# Side-chain replacements in a nanobody against a UBC core domain-containing protein

The target is a UBC core domain-containing protein from Thraustochytriaceae.

Target sequence (possibly one domain of the protein): MANVIVPRSFKLLEELEQGEKGGGVPANHAGFISYGLNDSEDITLSYWNASIIGPQNTALGDRIYSLKIYCDESYPDHPPLVTFITKINMNGVDQNTGRCAKMPGWNRDCSIATCLCYLREQMVRASKLQQPPENSEY

Starting nanobody (numbered sequentially, like the target): DVQLQESGGGLVQAGGSLRLSCAASGSLSSFLAVGWWRQAPGKEREFVARINKRGNTRLADSVKGRFTISIDSAENTLALQMNRLKPEDTAVYYCFAANSPVYWGQGTQVTVSS

Computed backbone of the complex, before any changes:
Amino acid sequence: MANVIVPRSFKLLEELEQGEKGGGVPANHAGFISYGLNDSEDITLSYWNASIIGPQNTALGDRIYSLKIYCDESYPDHPPLVTFITKINMNGVDQNTGRCAKMPGWNRDCSIATCLCYLREQMVRASKLQQPPENSEY
Amino acid sequence: DVQLQESGGGLVQAGGSLRLSCAASGSLSSFLAVGWWRQAPGKEREFVARINKRGNTRLADSVKGRFTISIDSAENTLALQMNRLKPEDTAVYYCFAANSPVYWGQGTQVTVSS
Repeated sequence: MANVIVPRSFKLLEELEQGEKGGGVPANHAGFISYGLNDSEDITLSYWNASIIGPQNTALGDRIYSLKIYCDESYPDHPPLVTFITKINMNGVDQNTGRCAKMPGWNRDCSIATCLCYLREQMVRASKLQQPPENSEY
Repeated sequence: DVQLQESGGGLVQAGGSLRLSCAASGSLSSFLAVGWWRQAPGKEREFVARINKRGNTRLADSVKGRFTISIDSAENTLALQMNRLKPEDTAVYYCFAANSPVYWGQGTQVTVSS
């Protein structure tokens, strides 16, 4: 009996379907996170766009953050490479490039949504930091 | 791709009112957030108002108490009610709908004369 291995493409196709339906996120993030492919014809499923609404009652509140995401050939063994397009002053985000540090505790059961939820949780901690002008971009 | 079309702009005297509308090719309730930005001549684009998917609203400080943002679910339209208009409100007003990516309309001109 052969072992069943969930291929990279199968996992990413499931994530695409969930992103299109607004699923894949816990209720406290539902309606504040969106993600999907950069190009619907990208058969490699490598390049993604995302948006996050900053947590309410924070300095980032109701700001819309655009992100780009890259999933390499070893995804989900490798985490996605996540980069903010919209400027943000937050621990773990390079202030010159918008590049995010790897999510702590990544494992192959995690997903793009996992990363985005993690980042939105970290935005609460950044609420005390002076933020760049709304909608400025790297 | 999502198509957004603004309407309701025009010329109005200071102290007057205008109501802007935005129609979308998709259901407005499906977006993460919908709202309005504006750009005055020679200035950077400026946030005006938004409603998120949960129904929470935010308005820029410069328009609080004067502008109201709403969605008519039955008509599938986003509206911006602008009262007590000032010459400083003169701008092109853009509708936006945020998913991944953010979509923008073509804009509608609002001109407030003294």

Nothing here has been assayed: all structures and effects on binding are model predictions.

## 1. L32→K

The replacement L32→K, in the binder's CDR1, is predicted to diminish binding. The leucine lies against target G31, F32, I33, S34, S51 and I53, a largely nonpolar patch where a loop meets the strands. The lysine variant cannot be placed reliably, so its contacts are unknown, but a charge is plausibly hard to bury here. The starting design remains the incumbent.

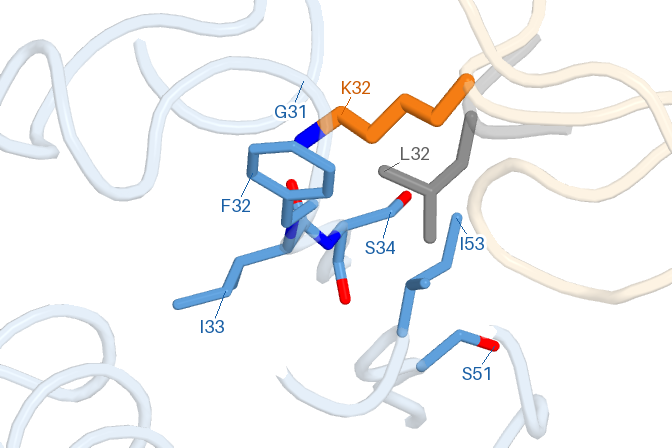
L32→K overlaid on the earlier design's pose near target G31, F32, I33 and I53, with the old side chain gray, the new one orange and target residues blue. Dashes in these pictures mark polar contacts in a single prediction; the text counts only contacts that most of the models share.

## 2. V102→I

With V102→I in CDR3, predicted affinity is essentially unchanged. Both side chains only graze target S51, I64 and S66, so the extra carbon apparently finds little to fill. Binder R50 gains a contact with target R63, to no evident benefit, and the incumbent keeps its valine.

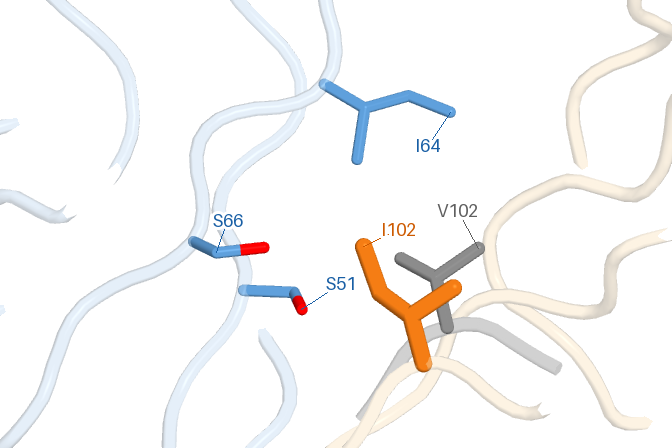
V102→I beside target S51, I64 and S66.

## 3. A33→S and F96→W

Together, A33→S in CDR1 and F96→W in CDR3 underperform in silico. In the incumbent, A33 brushes target I53 and I64, and F96 rests on I64. The variant has no dependable pose. Either a hydroxyl beside these isoleucines or the bulkier indole could be responsible, and neither replacement is kept.

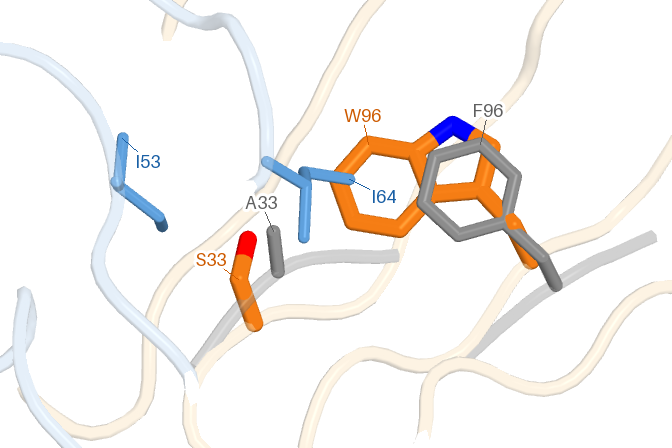
A33→S and F96→W near target I53 and I64.

## 4. P101→R

P101→R, in CDR3, is predicted to boost binding greatly. The proline makes no lasting contact, whereas the arginine reaches target N38 and N49 and hydrogen-bonds to the N38 backbone. A long hydrogen-bond donor seems well suited to this polar edge of the site. Neighbouring binder S100 gives up its bond to the target G36 backbone and its packing against A50, evidently an affordable cost. This variant becomes the incumbent.

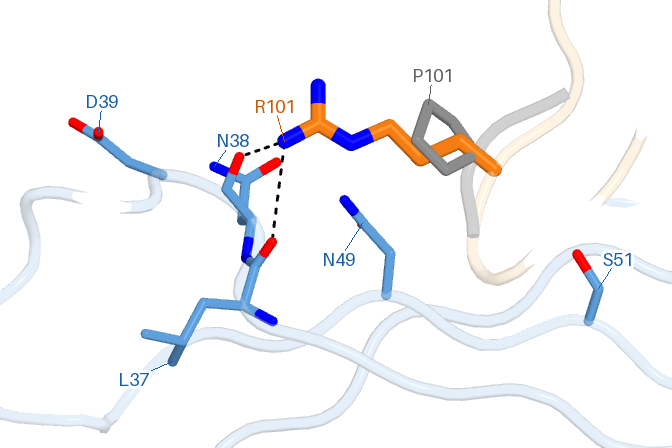
P101→R with target L37, N38, D39 and N49.

## 5. N56→S

The CDR2 replacement N56→S leaves predicted binding about the same. The asparagine has no persistent partner, and the serine only skims target Q56 and D62. Binder K53 loses its contact with target G31. Position 56 appears peripheral in this design, and the incumbent stands.

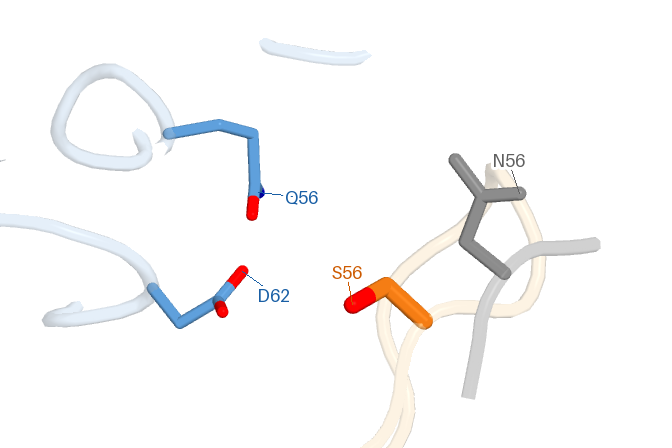
N56→S near target Q56 and D62.

## 6. L32→A

Predicted affinity is much lower with L32→A in CDR1. Of the broad patch that leucine covers, alanine retains only faint contact with target G31 and S34. The pose shifts: framework W37 of the binder moves from target N135 to R63, and binder R54 loses its bond to the target A30 backbone. The leucine's bulk probably helps seat the whole nanobody, and it stays.

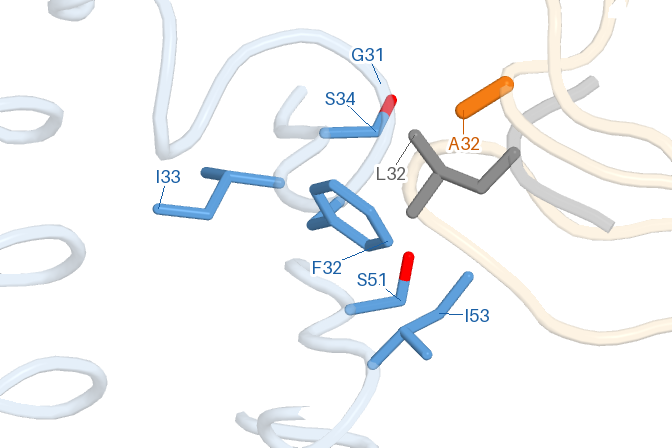
L32→A against target G31, F32, I33, S34 and I53.

## 7. A33→V

A variant carrying A33→V in CDR1 is less likely to bind, by the model. The incumbent's alanine contacts target I64, and valine reaches I53 as well, but binder A98 loses its own contact with I64. The branched side chain may crowd its neighbours despite matching the nonpolar surface. Alanine is retained.

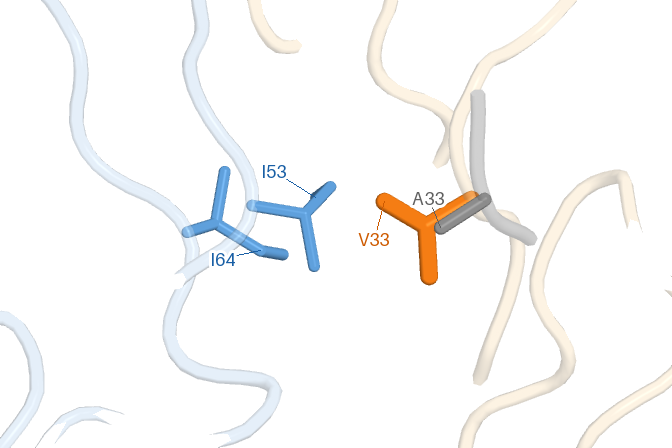
A33→V beside target I53 and I64.

## 8. K53→N

In CDR2, K53→N is predicted to impair binding. The lysine leans on target G31, which the shorter asparagine hardly reaches. Binder R54 also loses contact with target F32, and binder A98 with target I64. These indirect losses may matter, though the contacts give no firm explanation. The incumbent is unchanged.

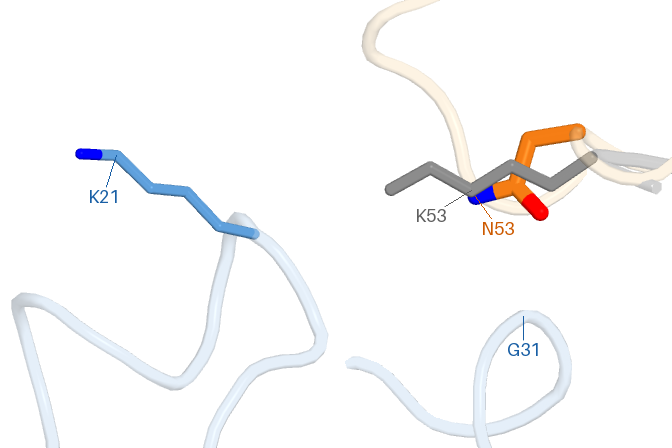
K53→N near target K21 and G31.

## 9. R54→Q and A98→Q

The pair R54→Q in CDR2 and A98→Q in CDR3 outperforms the incumbent in silico. R54 hydrogen-bonds to the target backbone at A27 and A30; Q54 bonds to the G31 backbone instead and keeps the contact with F32. Q98 preserves alanine's contact with target I64 while adding hydrogen bonds to S51 and S66, whose hydroxyls are natural partners for an amide.

Elsewhere, binder N52, N56 and R58 gain contacts with target I53, D62 and G61, respectively, while binder K53 and F96 lose theirs with G31 and I64. The credit cannot be divided between the glutamines, and both enter the new incumbent.

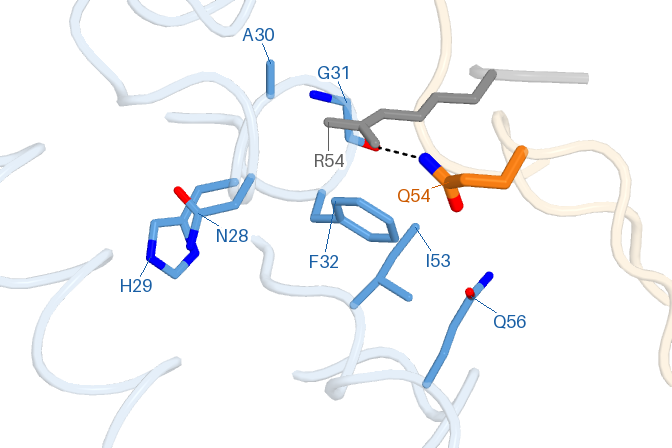
R54→Q with target A30, G31, F32 and I53.

## 10. N52→L

Predicted affinity is higher with N52→L in CDR2. The asparagine touches target I53 and hydrogen-bonds to the side chain and backbone of D62. Leucine gives up those bonds and nestles against I53, D62 and I64, suggesting that covering the isoleucines is worth more. Binder R50 loses its salt bridge to target E134, and binder R58, no longer resting on D62, pairs with E134 in the resulting design. L52 is carried forward.

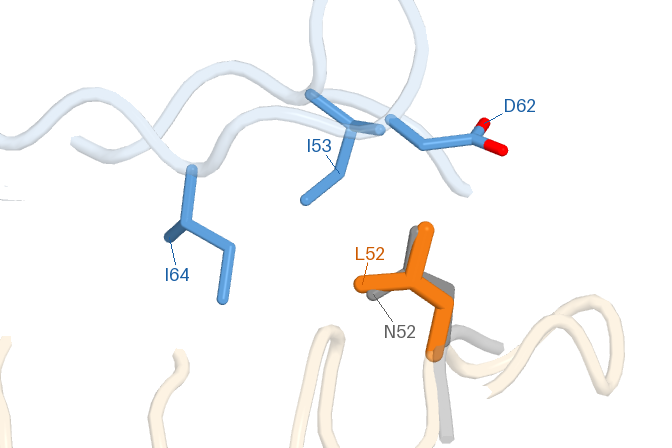
N52→L against target I53, D62 and I64.

## 11. K53→R and R58→Y

Combining K53→R and R58→Y in CDR2 is predicted to diminish binding sharply. In the incumbent, K53 only grazes target G31, while R58 forms the salt bridge with E134. The variant adopts a different pose, with R53 paired to target E20 and Y58 lying against A30 and G31 and bonded to the G22 backbone. Losing the E134 anchor may contribute, but neither replacement is tested alone. Both are discarded.

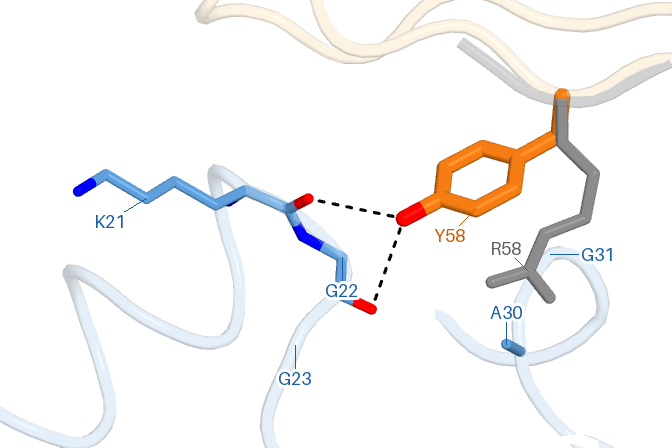
R58→Y near target G22, A30 and G31, with the old binder superimposed on the new pose.

## 12. L32→Y

L32→Y, in CDR1, underperforms by a wide margin in silico. Tyrosine keeps most of leucine's contacts and adds a hydrogen bond to the target I33 backbone, but no longer reaches S51. Binder R50 regains its salt bridge with target E134 and leaves I64. These modest changes do not fully explain so large a drop; the rigid ring may simply fit the patch less well. The incumbent keeps leucine.

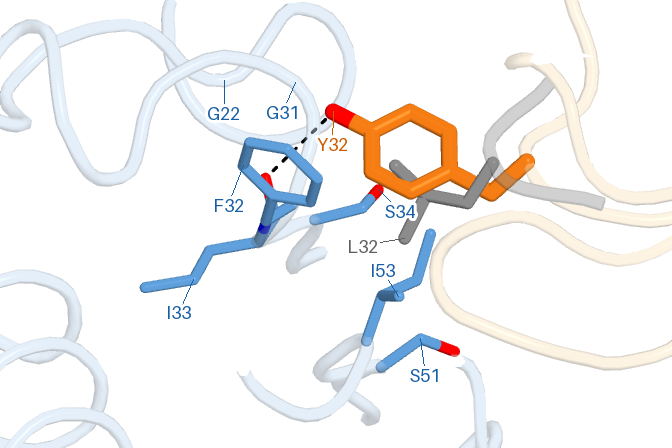
L32→Y against target G31, F32, I33, S34 and S51.

## 13. S100→I

With S100→I in CDR3, the nanobody is far less likely to bind, by the model. In the incumbent, the serine hydrogen-bonds to E20 on a target helix, touches Y35, and uses its backbone to bond with S34, A50 and S51 on the strands. Isoleucine contacts target S34, Y35, G36 and N49 but makes none of those bonds. It lacks a hydroxyl, and its bulk probably displaces the backbone. Binder L32 also slips off target G31. Serine stays.

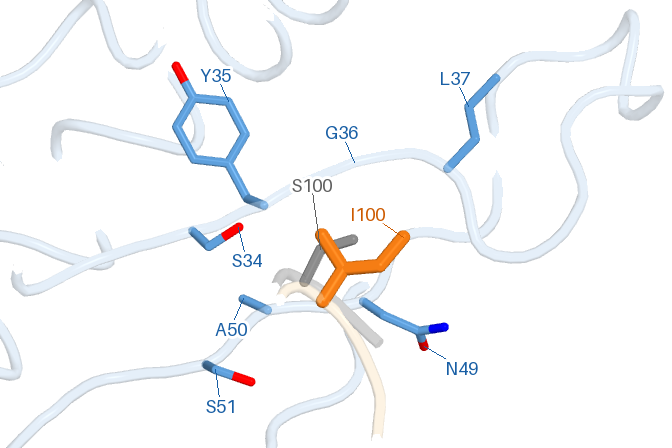
S100→I among target S34, Y35, N49, A50 and S51.

## 14. S100→P and V102→D

The CDR3 replacements S100→P and V102→D are predicted to impair binding severely. Proline sits against target S34, Y35, N49, A50 and S51 but, with neither a hydroxyl nor a backbone NH, reproduces none of serine's hydrogen bonds. D102 loses valine's light contact with target S66, and binder L32 leaves target G31 and F32. The result echoes S100→I, although the aspartate may share the blame. Neither is adopted.

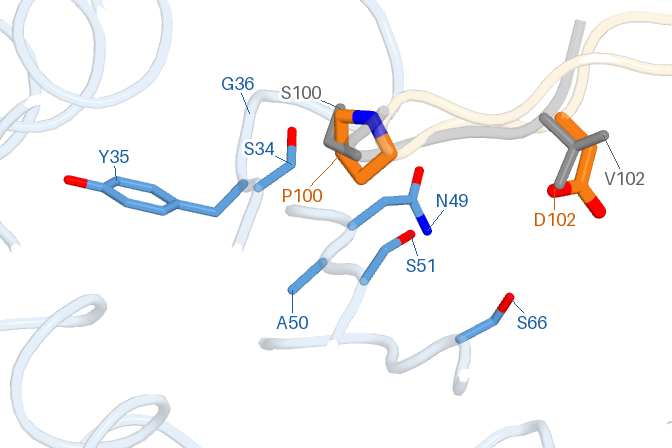
S100→P and V102→D near target S34, Y35, A50, S51 and S66.

## 15. L32→P and N99→S

Predicted affinity is far lower for L32→P in CDR1 combined with N99→S in CDR3. Proline reduces leucine's extensive packing to glancing contacts with target G31, S34 and I53, whereas S99 keeps asparagine's backbone bond to S51. Binder L52 and R101 also lose contact with target I64 and N49, respectively. Earlier results at position 32 make proline the likelier cause, though this trial does not isolate it. The incumbent is retained.

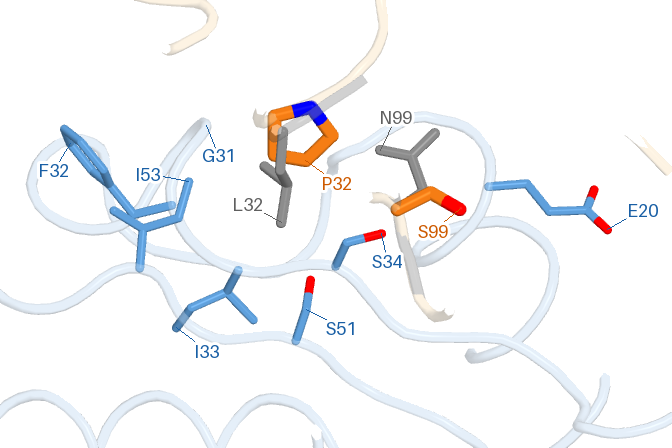
L32→P and N99→S near target G31, S34, S51 and I53.

## 16. N56→S

Applied to the present incumbent, N56→S in CDR2 has no appreciable effect on predicted binding. The asparagine now touches and hydrogen-bonds to target D62. Serine preserves the bond, though not the packing, and binder Q54 loses its bond to the target G31 backbone. Either small polar residue seems adequate, and N56 remains.

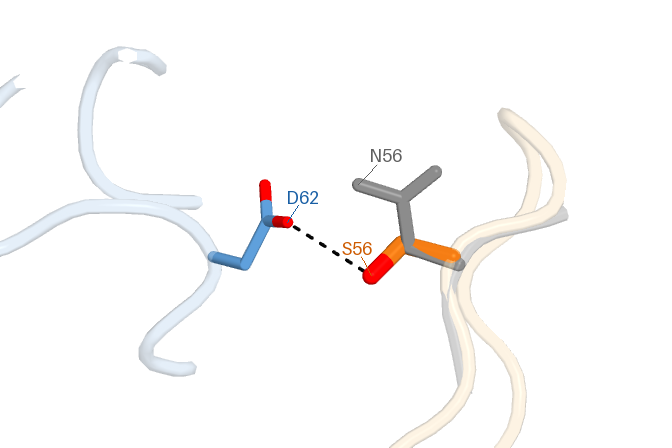
N56→S beside target D62.

## 17. L52→K and Q54→Y

The variant with L52→K and Q54→Y, both in CDR2, is much less likely to bind, by the model. Lysine keeps the contact with target I53, forms a salt bridge to D62 and bonds to the G61 backbone, but abandons I64. Tyrosine lies against target G31 and F32 without glutamine's bond to the G31 backbone.

Binder R50 and R58 gain salt bridges to target E134 and D62, while binder L32 and A33 lose contact with target I53 and I64, and binder N56 loses its bond to D62. The added charge pairs apparently fail to offset these losses, though the individual effects are unresolved. Neither replacement is kept.

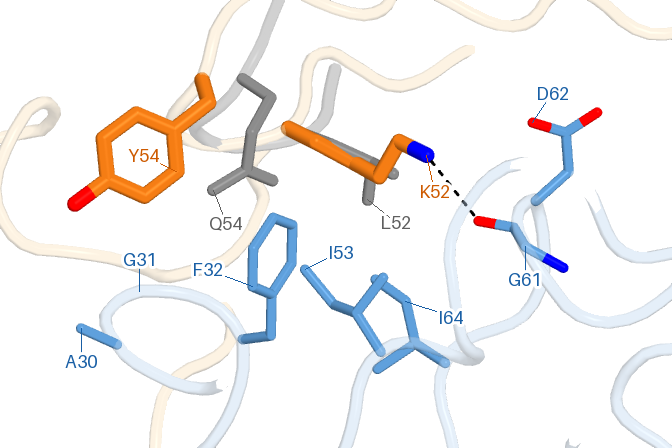
L52→K and Q54→Y with target G31, F32, I53, D62 and I64.

## Final design

The best design overall is the incumbent from trial 10, carrying N52→L, R54→Q, A98→Q and P101→R. It far outperforms the starting nanobody in silico, and its interface is predicted with confidence.

Final sequence: DVQLQESGGGLVQAGGSLRLSCAASGSLSSFLAVGWWRQAPGKEREFVARILKQGNTRLADSVKGRFTISIDSAENTLALQMNRLKPEDTAVYYCFAQNSRVYWGQGTQVTVSS

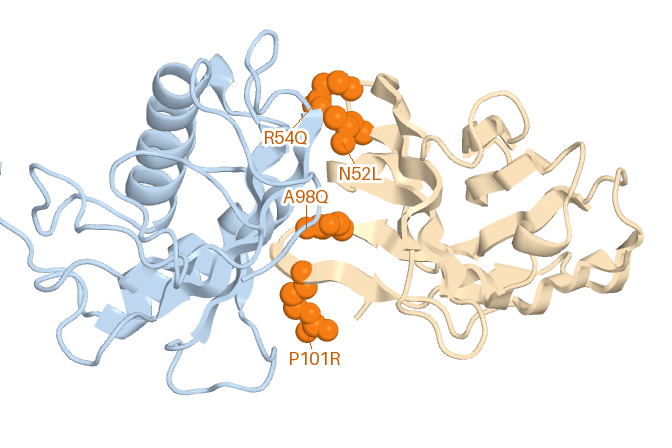
The whole final complex, with the target pale blue, the binder pale orange and side chains that differ from the start shown as orange spheres.

## What the target wants from a binder

The predictions favor aliphatic side chains of the proper size over the target's nonpolar surface. Binder L32 covers target G31 to S34 together with S51 and I53, and every variant that replaces it fares worse. Binder L52 spans target I53 and I64, while a small alanine suits binder position 33 beside I64.

In CDR3, the model favors serine at 100, bonding to target E20 and, through its backbone, to S34, A50 and S51. Arginine at 101 reaches target N38 and N49 and gives the largest predicted gain. Glutamines at binder positions 54 and 98, supported only as a pair, bond to the target G31 backbone and to S51 and S66. Around the edge, binder R50 and N56 engage target D62, and binder R58 pairs with target E134.

Binder positions 56 and 102 tolerate the conservative replacements tried. The predictions argue against charging, shrinking or enlarging L32, enlarging A33, shortening K53 to asparagine, or giving up the hydrogen bonds of S100. They also caution against pursuing salt bridges at the expense of packing around target I53 and I64, since several of the poorest variants in silico gain one.